A tryptophan, the only one in its chain, sat on a strand at the heart of this site, with helices to either side. The target was a response regulator from Oligoflexus sp., possibly just one domain of it, and the binder was a nanobody. All structures and binding effects described here were computed, and none was measured.

Target sequence: MGRILAVDDSEVILAELQTILKKDGHEVFVAPNGAAGVAMAQQVAPLDVIITDFNMPEMNGVELTQAIKKDSRFSQTSIVMLTTENSTELRKQGLDAGVRVWIVKPVHGESLCKVIGKLLKPKAA

Starting nanobody: QVQLVESGGGLVQAGGSLRLSCAASGRTSSILLSGWFRQAQGKEREFVATIDLLNGKIYYTNSVKGRFTISRDDATNTVYLQMNSLKPEDTAIYYCAAADYYIAGGGTTAEGYNYWGQGTQVTVSS

Predicted starting complex, target first:
């Protein structure tokens, strides 16, 4: 069971993510854009995972990742980029910013739940 | 959603060659990584080779560099492992693996993959 924030400017995608992740036993928070995502993260901390889309107006998913990773409260929070963007340059930018997992849409709920489960497992220091 | 079937294993003398095939079916367009792992009797499953299907980048474990080649055929959704100059220590069950997500640094570990084949035995006699 984890505390998960989903950030996407599509209401349909947010509803799908809530359904999938709540069914898998997680507490789910949502935000409709990057700035709202940062604000929500600060309000509901701590978070285990933030799932963000890349293509969002004004603050994209990479910029959101950078903003979150500047805050030490989220140093252990895993960032998942869930996006239609499928380029090596963009994936490199996300990974350099601190994105832990890259997934190209459409996401399959079983695969998402598996990777979330891997991210929630304790790791050897 | 994705099914992987290995073929091409068998018995070969040291110094010989084998070519393993991994045919993928189902939702193959979502696959981002494909690779090969092996497990010798009494040992943990170990990384052999991977290909990043987005950028074509390939990684090998050190013990197979220069002897093994991973390649793909997108028209048939098949990934190959060409194994040359085989040694007795290459004896193992070889598993094809694939992932529809990319975990940072995970392409060389079993945790980076979520689809697995049943395995094919490779035996290299001295």
């Amino acid at each position: 069971m984890g505390r998960i924030l989903a950030v996407d400017d599509s209401e349909v995608i947010l509803a799908e993510l809530q359904t999938i992740l709540k069914k898998d036993g997680h507490e789910v928070f949502v935000a409709p854009n990057g700035a709202a995502g940062v604000a929500m993260a600060q309000q509901v901390a701590p978070l285990d995972v933030i799932i963000t889309d890349f293509n969002m107006p004004e603050m994209n998913g990479v910029e959101l990742t950078q903003a979150i990773k500047k805050d030490s409260r989220f140093s252990q929070t895993s960032i998942v980029m869930l996006t239609t963007e499928n380029s090596t340059e963009l994936r490199k930018q996300g990974l350099d910013a601190g994105v832990r997992v890259w997934i190209v849409k459409p996401v399959h709920g079983e695969s998402l739940c598996k990777v979330i489960g891997k991210l929630l497992k304790p790791k050897a220091a | 959603q994705v099914q992987l079937v290995e073929s091409g294993g068998g018995l070969v003398q040291a110094g010989g060659s084998l070519r393993l095939s991994c045919a993928a079916s189902g939702r193959t367009s979502s696959i981002l990584l494909s690779g090969w792992f092996r497990q010798a009797q009494g040992k943990e499953r170990e990384f052999v080779a991977t290909i990043d299907l987005l950028n074509g980048k390939i990684y090998y474990t050190n013990s197979v560099k220069g002897r093994f080649t991973i390649s793909r055929d997108d028209a048939t959704n098949t990934v190959y492992l060409q194994m040359n100059s085989l040694k007795p220590e290459d004896t193992a069950i070889y598993y094809c693996a694939a992932a529809d997500y990319y975990i940072a640094g995970g392409g060389t570990t079993a945790e980076g993959y979520n689809y697995w084949g049943q395995g094919t035995q490779v035996t290299v006699s001295s």

Numbering runs sequentially along each chain, not by an antibody scheme. Every swap was made in the binder, and each candidate was built on and compared with the baseline, the best design up to that point.

## Candidate 1: Y102I

The binder's Y102, in CDR3, packed against target R91 and L95 and paired backbone to backbone with target W102. With Y102I, the binder was predicted to underperform the baseline badly. Isoleucine kept the pairing and R91 but lost L95, and binder I103 left target V115. The shorter side chain probably could not replace the ring's broad surface.

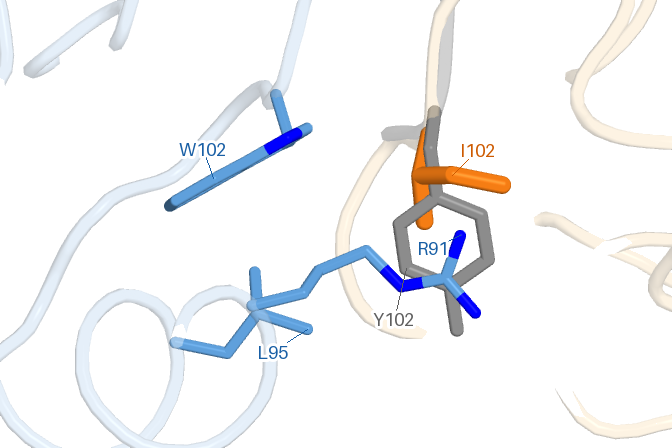
Y102I beside target R91, L95 and W102, with the old side chain gray, the new one orange and target residues blue. Throughout, dashed lines are the polar contacts of just the one model drawn; the discussion ignores those that don't recur across predictions.

## Candidate 2: N55D, Y102L, E111A

Alongside binder Y102, these swaps changed N55 in CDR2, which rested on target T88, and E111 in CDR3, which made a backbone hydrogen bond with target K118. I'd call the trio a heavy loser for predicted binding. D55 formed a salt bridge with target R91 and A111 kept the backbone bond, but leucine, like isoleucine, missed target L95. That was suggestive, though no swap was isolated.

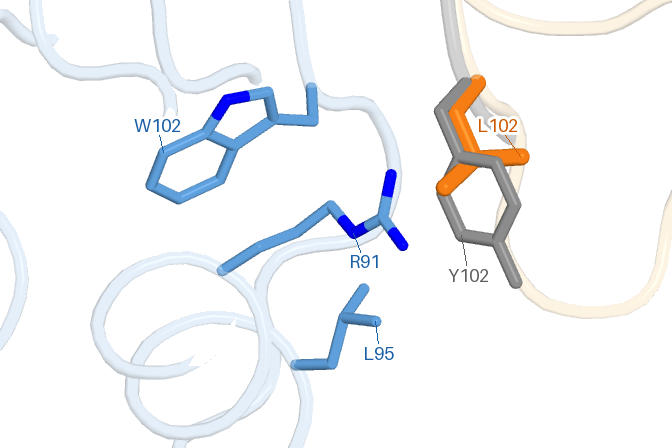
Y102L with target R91, L95 and W102.

## Candidate 3: R27Y, L32S, I103V

In CDR1, R27 lay against target H108 and L32 against target V104, while I103 in CDR3 touched target V115. With these swaps, modelled affinity fell steeply. Y27 still met H108, but S32 had no lasting partner and V103 lost V115. Shrinking two hydrophobic side chains plausibly loosened the fit.

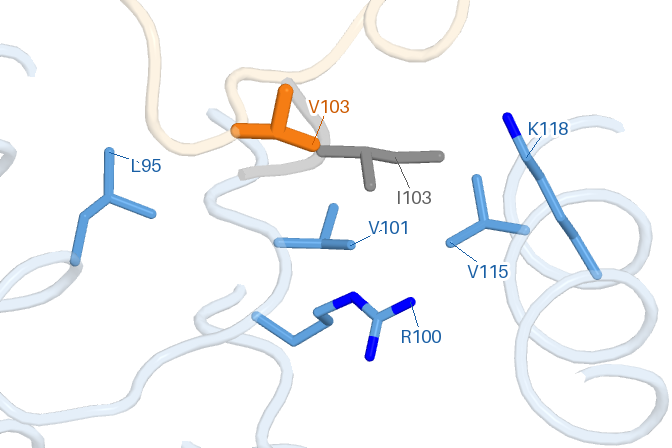
I103V with target L95, R100, V101, V115 and K118.

## Candidate 4: S30N, L32Q, Y113Q

Binder S30, in CDR1, had no steady partner, L32 packed on target V104, and Y113 in CDR3 made a backbone hydrogen bond with target K118. Carrying these swaps, the binder was predicted to be stronger than the baseline, and all three were kept.

N30 hydrogen-bonded to the backbone of target V104 and P106, Q32 bonded to target R91 and the W102 backbone, and Q113 preserved the K118 bond. Amides can both donate and accept hydrogen bonds, which probably suited this exposed backbone, although the credit belonged to the set.

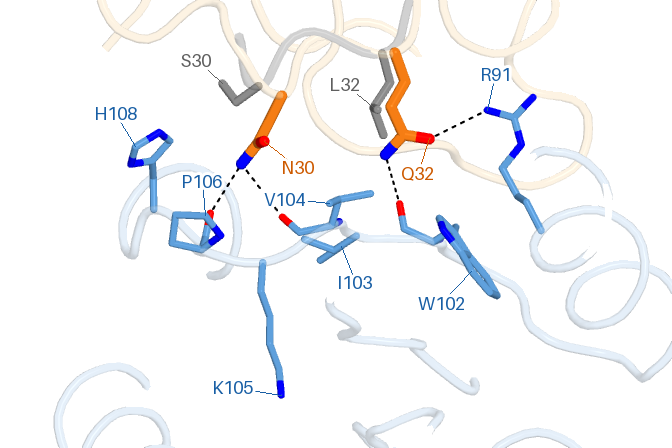
L32Q and S30N with target R91, W102, V104 and P106.

## Candidate 5: Y101V, I103L, Y115R

In CDR3, Y101 packed on target I103, S111 and V115 and hydrogen-bonded to target K118. Binder I103 also touched V115, and binder Y115 bonded to S111. The way I see it, these swaps were a large loss for predicted binding. No reliable pose emerged, perhaps because several supports on one target helix changed together.

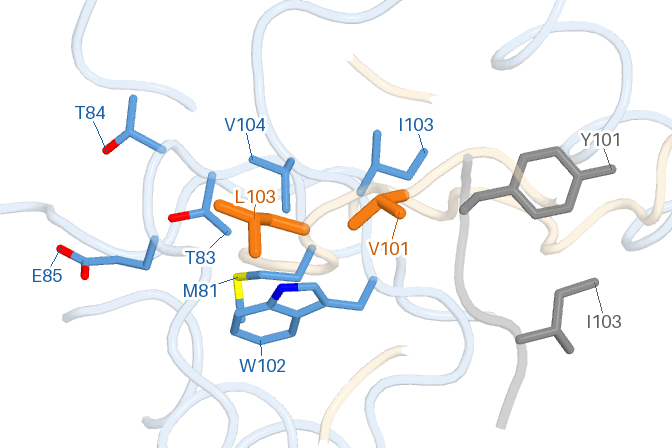
Y101V and I103L, laid onto the earlier design's pose, near target T83, W102, I103 and V104.

## Candidate 6: A99S

Binder A99, early in CDR3, had no steady contact with the target. The binder carrying A99S fell far short of the baseline in predicted binding. Serine found no partner either, yet binder Q32 lost the target W102 backbone and binder D52 lost its salt bridge with target R91. The effect was presumably indirect, perhaps through loop shape.

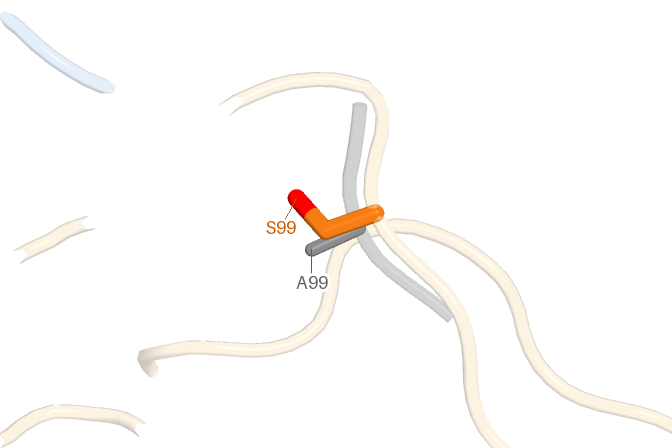
A99S, with no target residue close enough to draw.

## Candidate 7: Q32M

Binder Q32 hydrogen-bonded to target R91 and the W102 backbone. I'd call Q32M a major loser for computed binding. Methionine only grazed target N86, and the salt bridge from binder D52 to R91 also disappeared. With similar length but no amide, it suggested that this position needed hydrogen bonding as well as reach.

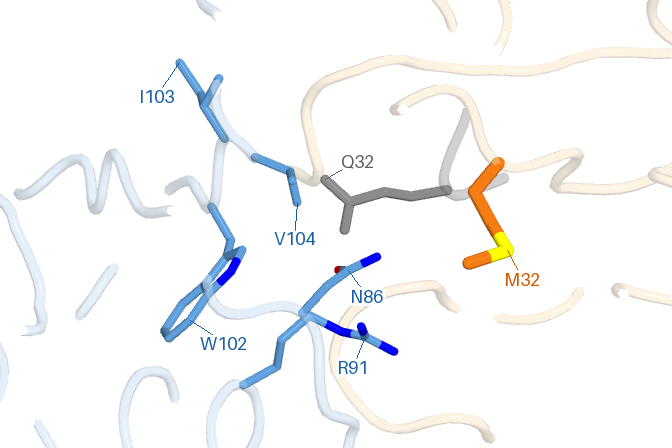
Q32M with target N86, R91 and W102.

## Candidate 8: Y115F

Binder Y115 hydrogen-bonded to target S111. When Y115F removed its hydroxyl, predicted affinity dropped sharply. Phenylalanine made no stable contact, and binder Q32 and D52 lost their bonds to target R91. The hydroxyl may have helped seat the whole binder.

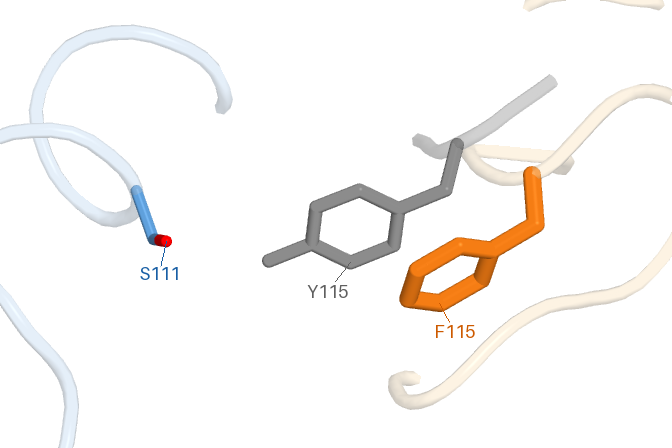
Y115F with target S111.

## Candidate 9: Q32F, Y102V, Q113E

Binder Q32 and Y102 both engaged target R91 and W102, while Q113 made its backbone bond with target K118. Carrying these swaps, the binder was expected to be much weaker than the baseline. Its placement was too uncertain to read contacts, but losing either the amide or the ring had already proved costly alone.

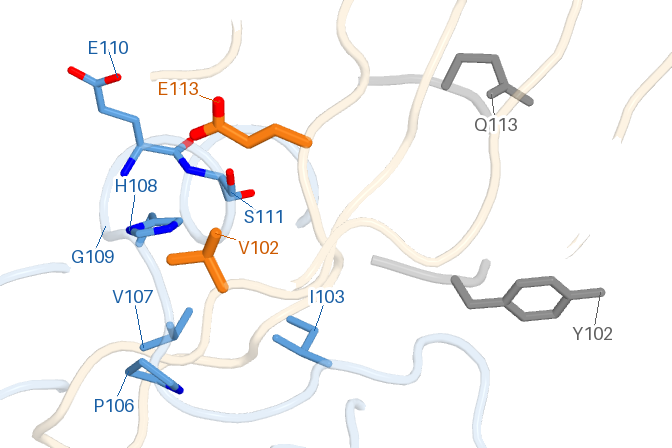
Y102V and Q113E, laid onto the earlier design's pose, near target I103, P106, H108 and S111.

## Candidate 10: G107A

Binder G107, in CDR3, had no regular partner on the target. The way I see it, G107A was a gain for predicted binding, and it joined the baseline. Alanine made no steady contact itself, but binder A104 gained a backbone hydrogen bond with target R100. Alanine allows fewer backbone shapes than glycine, so it may have steadied the loop.

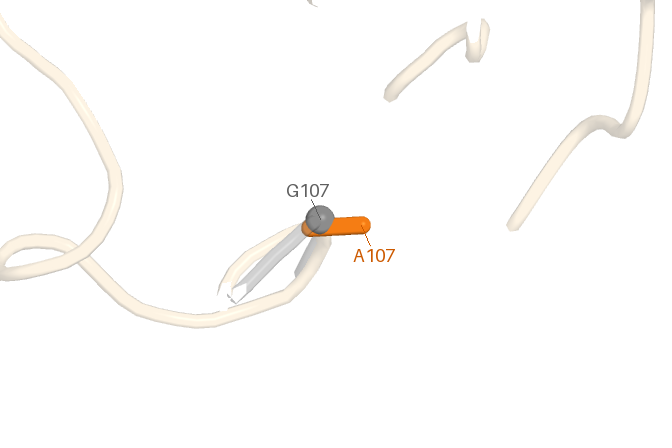
G107A, with no target residue near enough to show.

## Candidate 11: S34M

Binder S34, in CDR1, made no lasting contact with the target. The binder carrying S34M roughly matched the baseline in modelled binding, so the swap was not adopted. Methionine also went without a partner, suggesting a tolerant position.

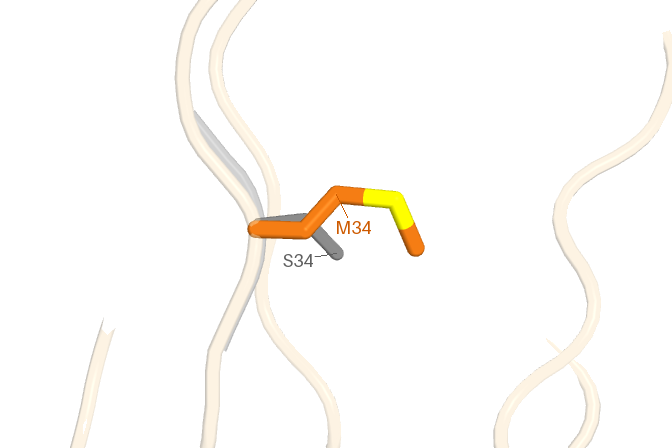
S34M, with no target residue in drawing range.

## Candidate 12: Y101F

Binder Y101 packed on target I103, S111 and V115 and hydrogen-bonded to target K118. I'd call Y101F a loser for predicted binding. The ring held on to I103 and V115 but lost K118 and S111, and binder Y115 also let go of S111. Both ring and hydroxyl seemed to contribute.

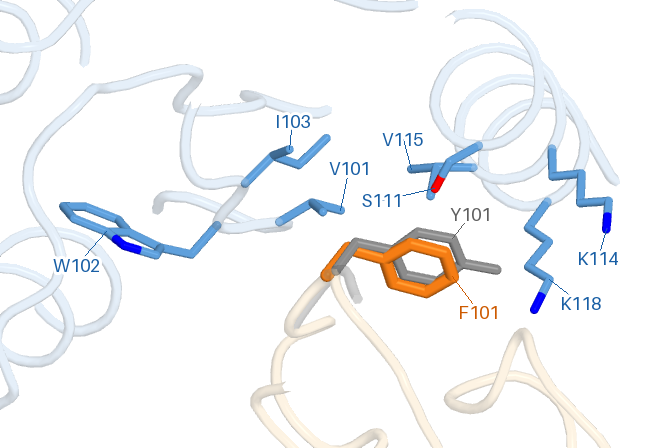
Y101F with target I103, S111, V115 and K118.

## Candidate 13: I103A

The binder's I103 now lay against target V101 and V115. With I103A, computed affinity fell a long way. No dependable pose remained. Alanine was probably too small to cover these valines, consistent with the earlier loss of V115 by binder V103.

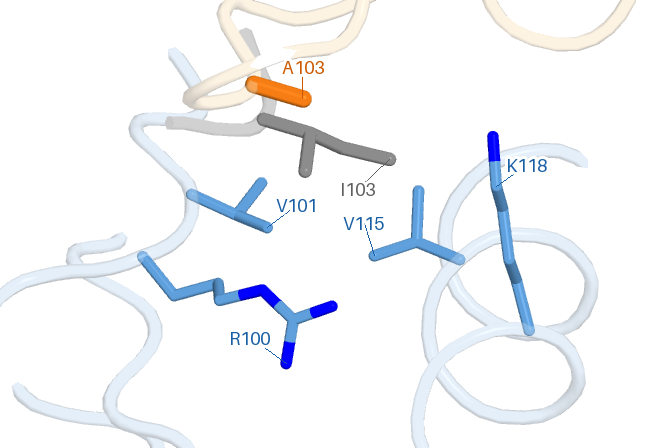
I103A with target R100, V101, V115 and K118.

## Candidate 14: R27T, Y101T, Y102E

Binder R27 rested on target H108, Y101 on target I103, S111 and V115, and Y102 on target R91 and L95. Carrying these swaps, the binder was predicted to be far weaker than the baseline. It could not be placed with confidence. Trading both rings for polar side chains likely removed much of the hydrophobic contact.

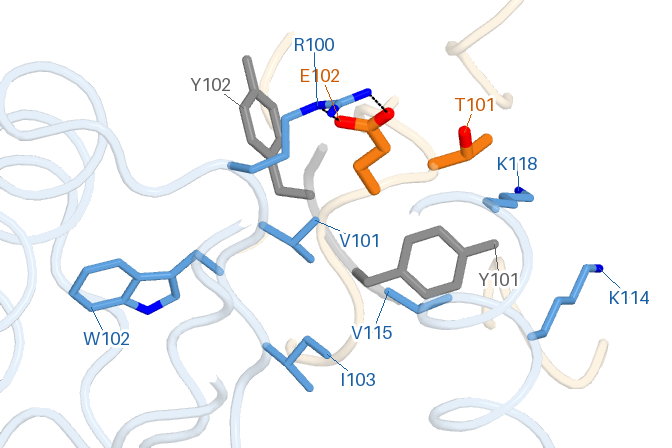
Y102E and Y101T with target W102, I103, V115 and K118.

## Candidate 15: N30G, D52N, Y115S

Binder N30 only brushed target V104, K105 and P106 in this baseline. D52 in CDR2 formed the salt bridge with target R91, and Y115 bonded to target S111. The way I see it, the set was a severe loss for modelled binding. No trustworthy pose resulted. Asparagine lacks aspartate's charge and serine lacks tyrosine's reach, but the blame could not be divided.

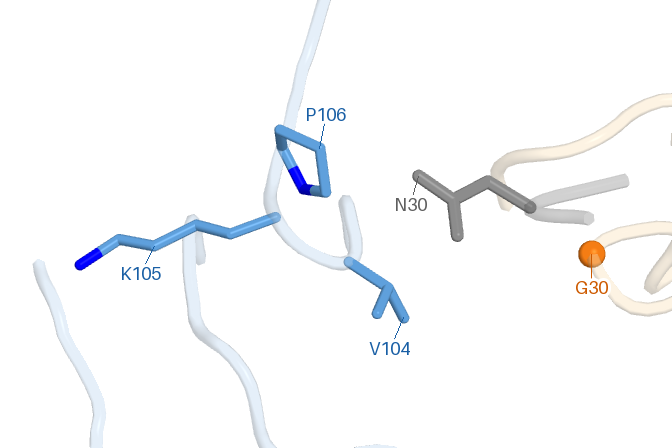
N30G with target V104, K105 and P106.

## Candidate 16: D100A, Y101E, Q113Y

Binder D100, in CDR3, hydrogen-bonded to target S111, Y101 covered target I103 and V115, and Q113 made a backbone bond with target K118. With these swaps, the binder was predicted to underperform the baseline by a wide margin. The pose shifted, leaving A100 and Y113 without steady partners and E101 just skimming target R100 and W102. A carboxylate probably suited the ring's hydrophobic seat poorly.

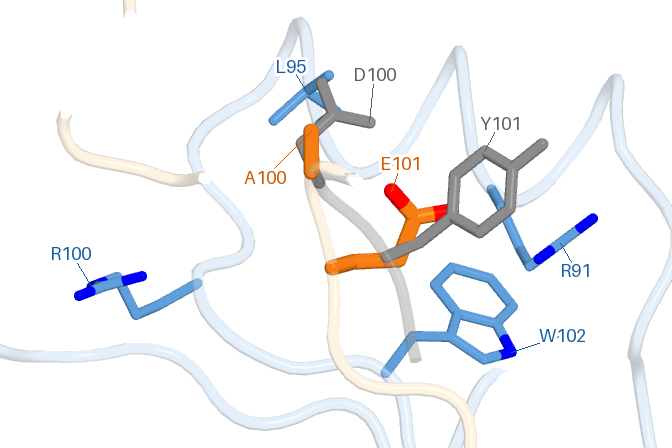
Y101E and D100A near target R91, L95, R100 and W102, with the old binder laid onto the new pose.

## Candidate 17: S34M, G106E, E111F

Binder S34 and CDR3's G106 had no steady partners, and E111 made only its backbone bond with target K118. I'd call this set a winner for predicted binding, and it became the baseline.

E106 formed salt bridges with target R100 and K123. F111 kept the backbone bond and packed on target K118 and K123, whose long carbon stems can support a ring. M34 again had no partner and had been neutral alone, so the gain probably came from one or both CDR3 swaps.

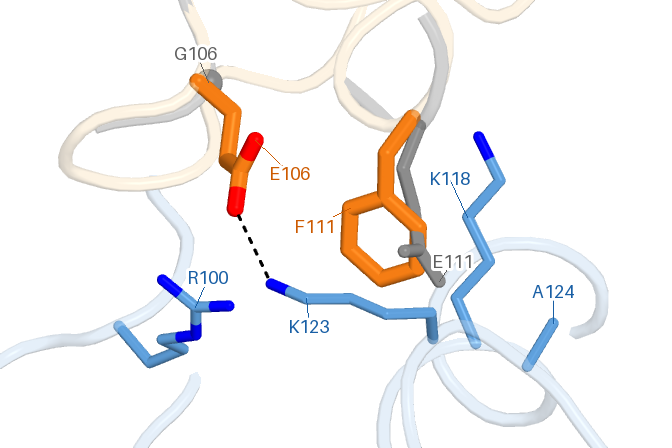
E111F and G106E with target R100, K118 and K123.

## Candidate 18: Y101A, A104P, F111Y

Binder Y101 lay on target I103, S111 and V115, A104 in CDR3 paired with the target R100 backbone, and F111 covered target K118 and K123. With these swaps, predicted affinity plunged. Y111 added a bond to the K118 backbone, but A101 retained only target I103, and P104 packed on target L95 instead of R100. Proline has no backbone NH to donate, so broken pairing and the missing ring were both plausible causes.

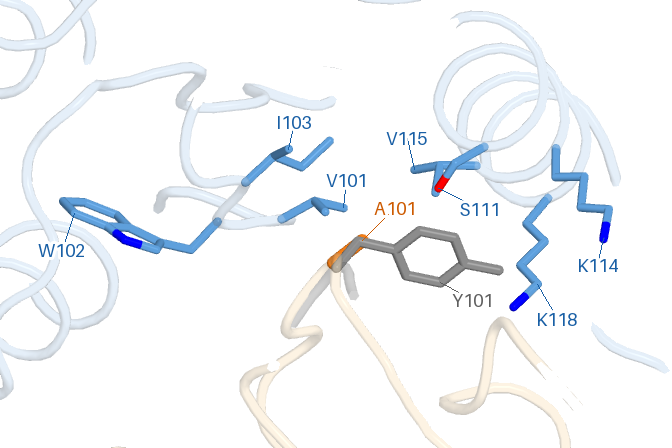
Y101A with target I103, S111, V115 and K118.

## The final design

Candidate 17 was the best overall, carrying S30N, L32Q, S34M, G106E, G107A, E111F and Y113Q. It was predicted to bind far better than the starting nanobody, with a confidently modelled interface.

Final sequence: QVQLVESGGGLVQAGGSLRLSCAASGRTSNIQLMGWFRQAQGKEREFVATIDLLNGKIYYTNSVKGRFTISRDDATNTVYLQMNSLKPEDTAIYYCAAADYYIAGEATTAFGQNYWGQGTQVTVSS

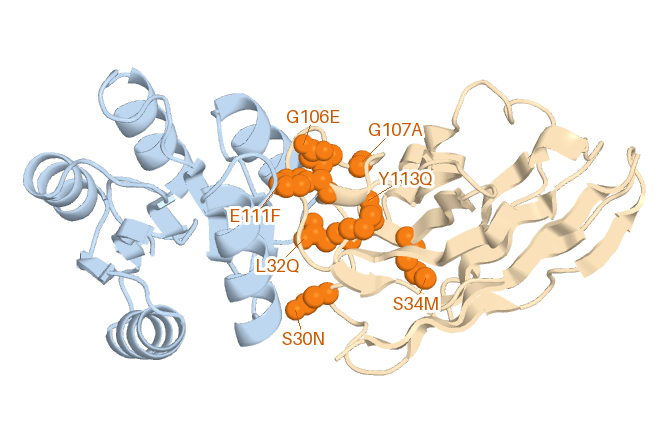
The whole final complex, with the target pale blue, the binder pale orange and side chains that differ from the start as orange spheres.

## What this target wanted

The predictions favored a CDR3 paired with the target backbone at W102 and R100, with large side chains along it. Binder position 101 suited tyrosine, covering target I103 and V115 while bonding to K118. Binder 102 suited tyrosine against target R91 and L95, and binder 103 suited isoleucine against target V101 and V115.

Around that core, they favored polar partners: binder Q32 and D52 for target R91, binder D100 and Y115 for target S111, and binder N30 for the nearby target backbone. At the basic patch of target R100, K118 and K123, they favored an acid at binder 106 and a ring at 111, though these were only introduced together. Alanine was preferred to glycine at binder 107 and to serine at 99.

The predictions argued against shrinking binder positions 101 to 103, removing the hydroxyl from binder Y101 or Y115, or making binder 32 hydrophobic again. Proline at binder 104 was also suspect, though never tried alone.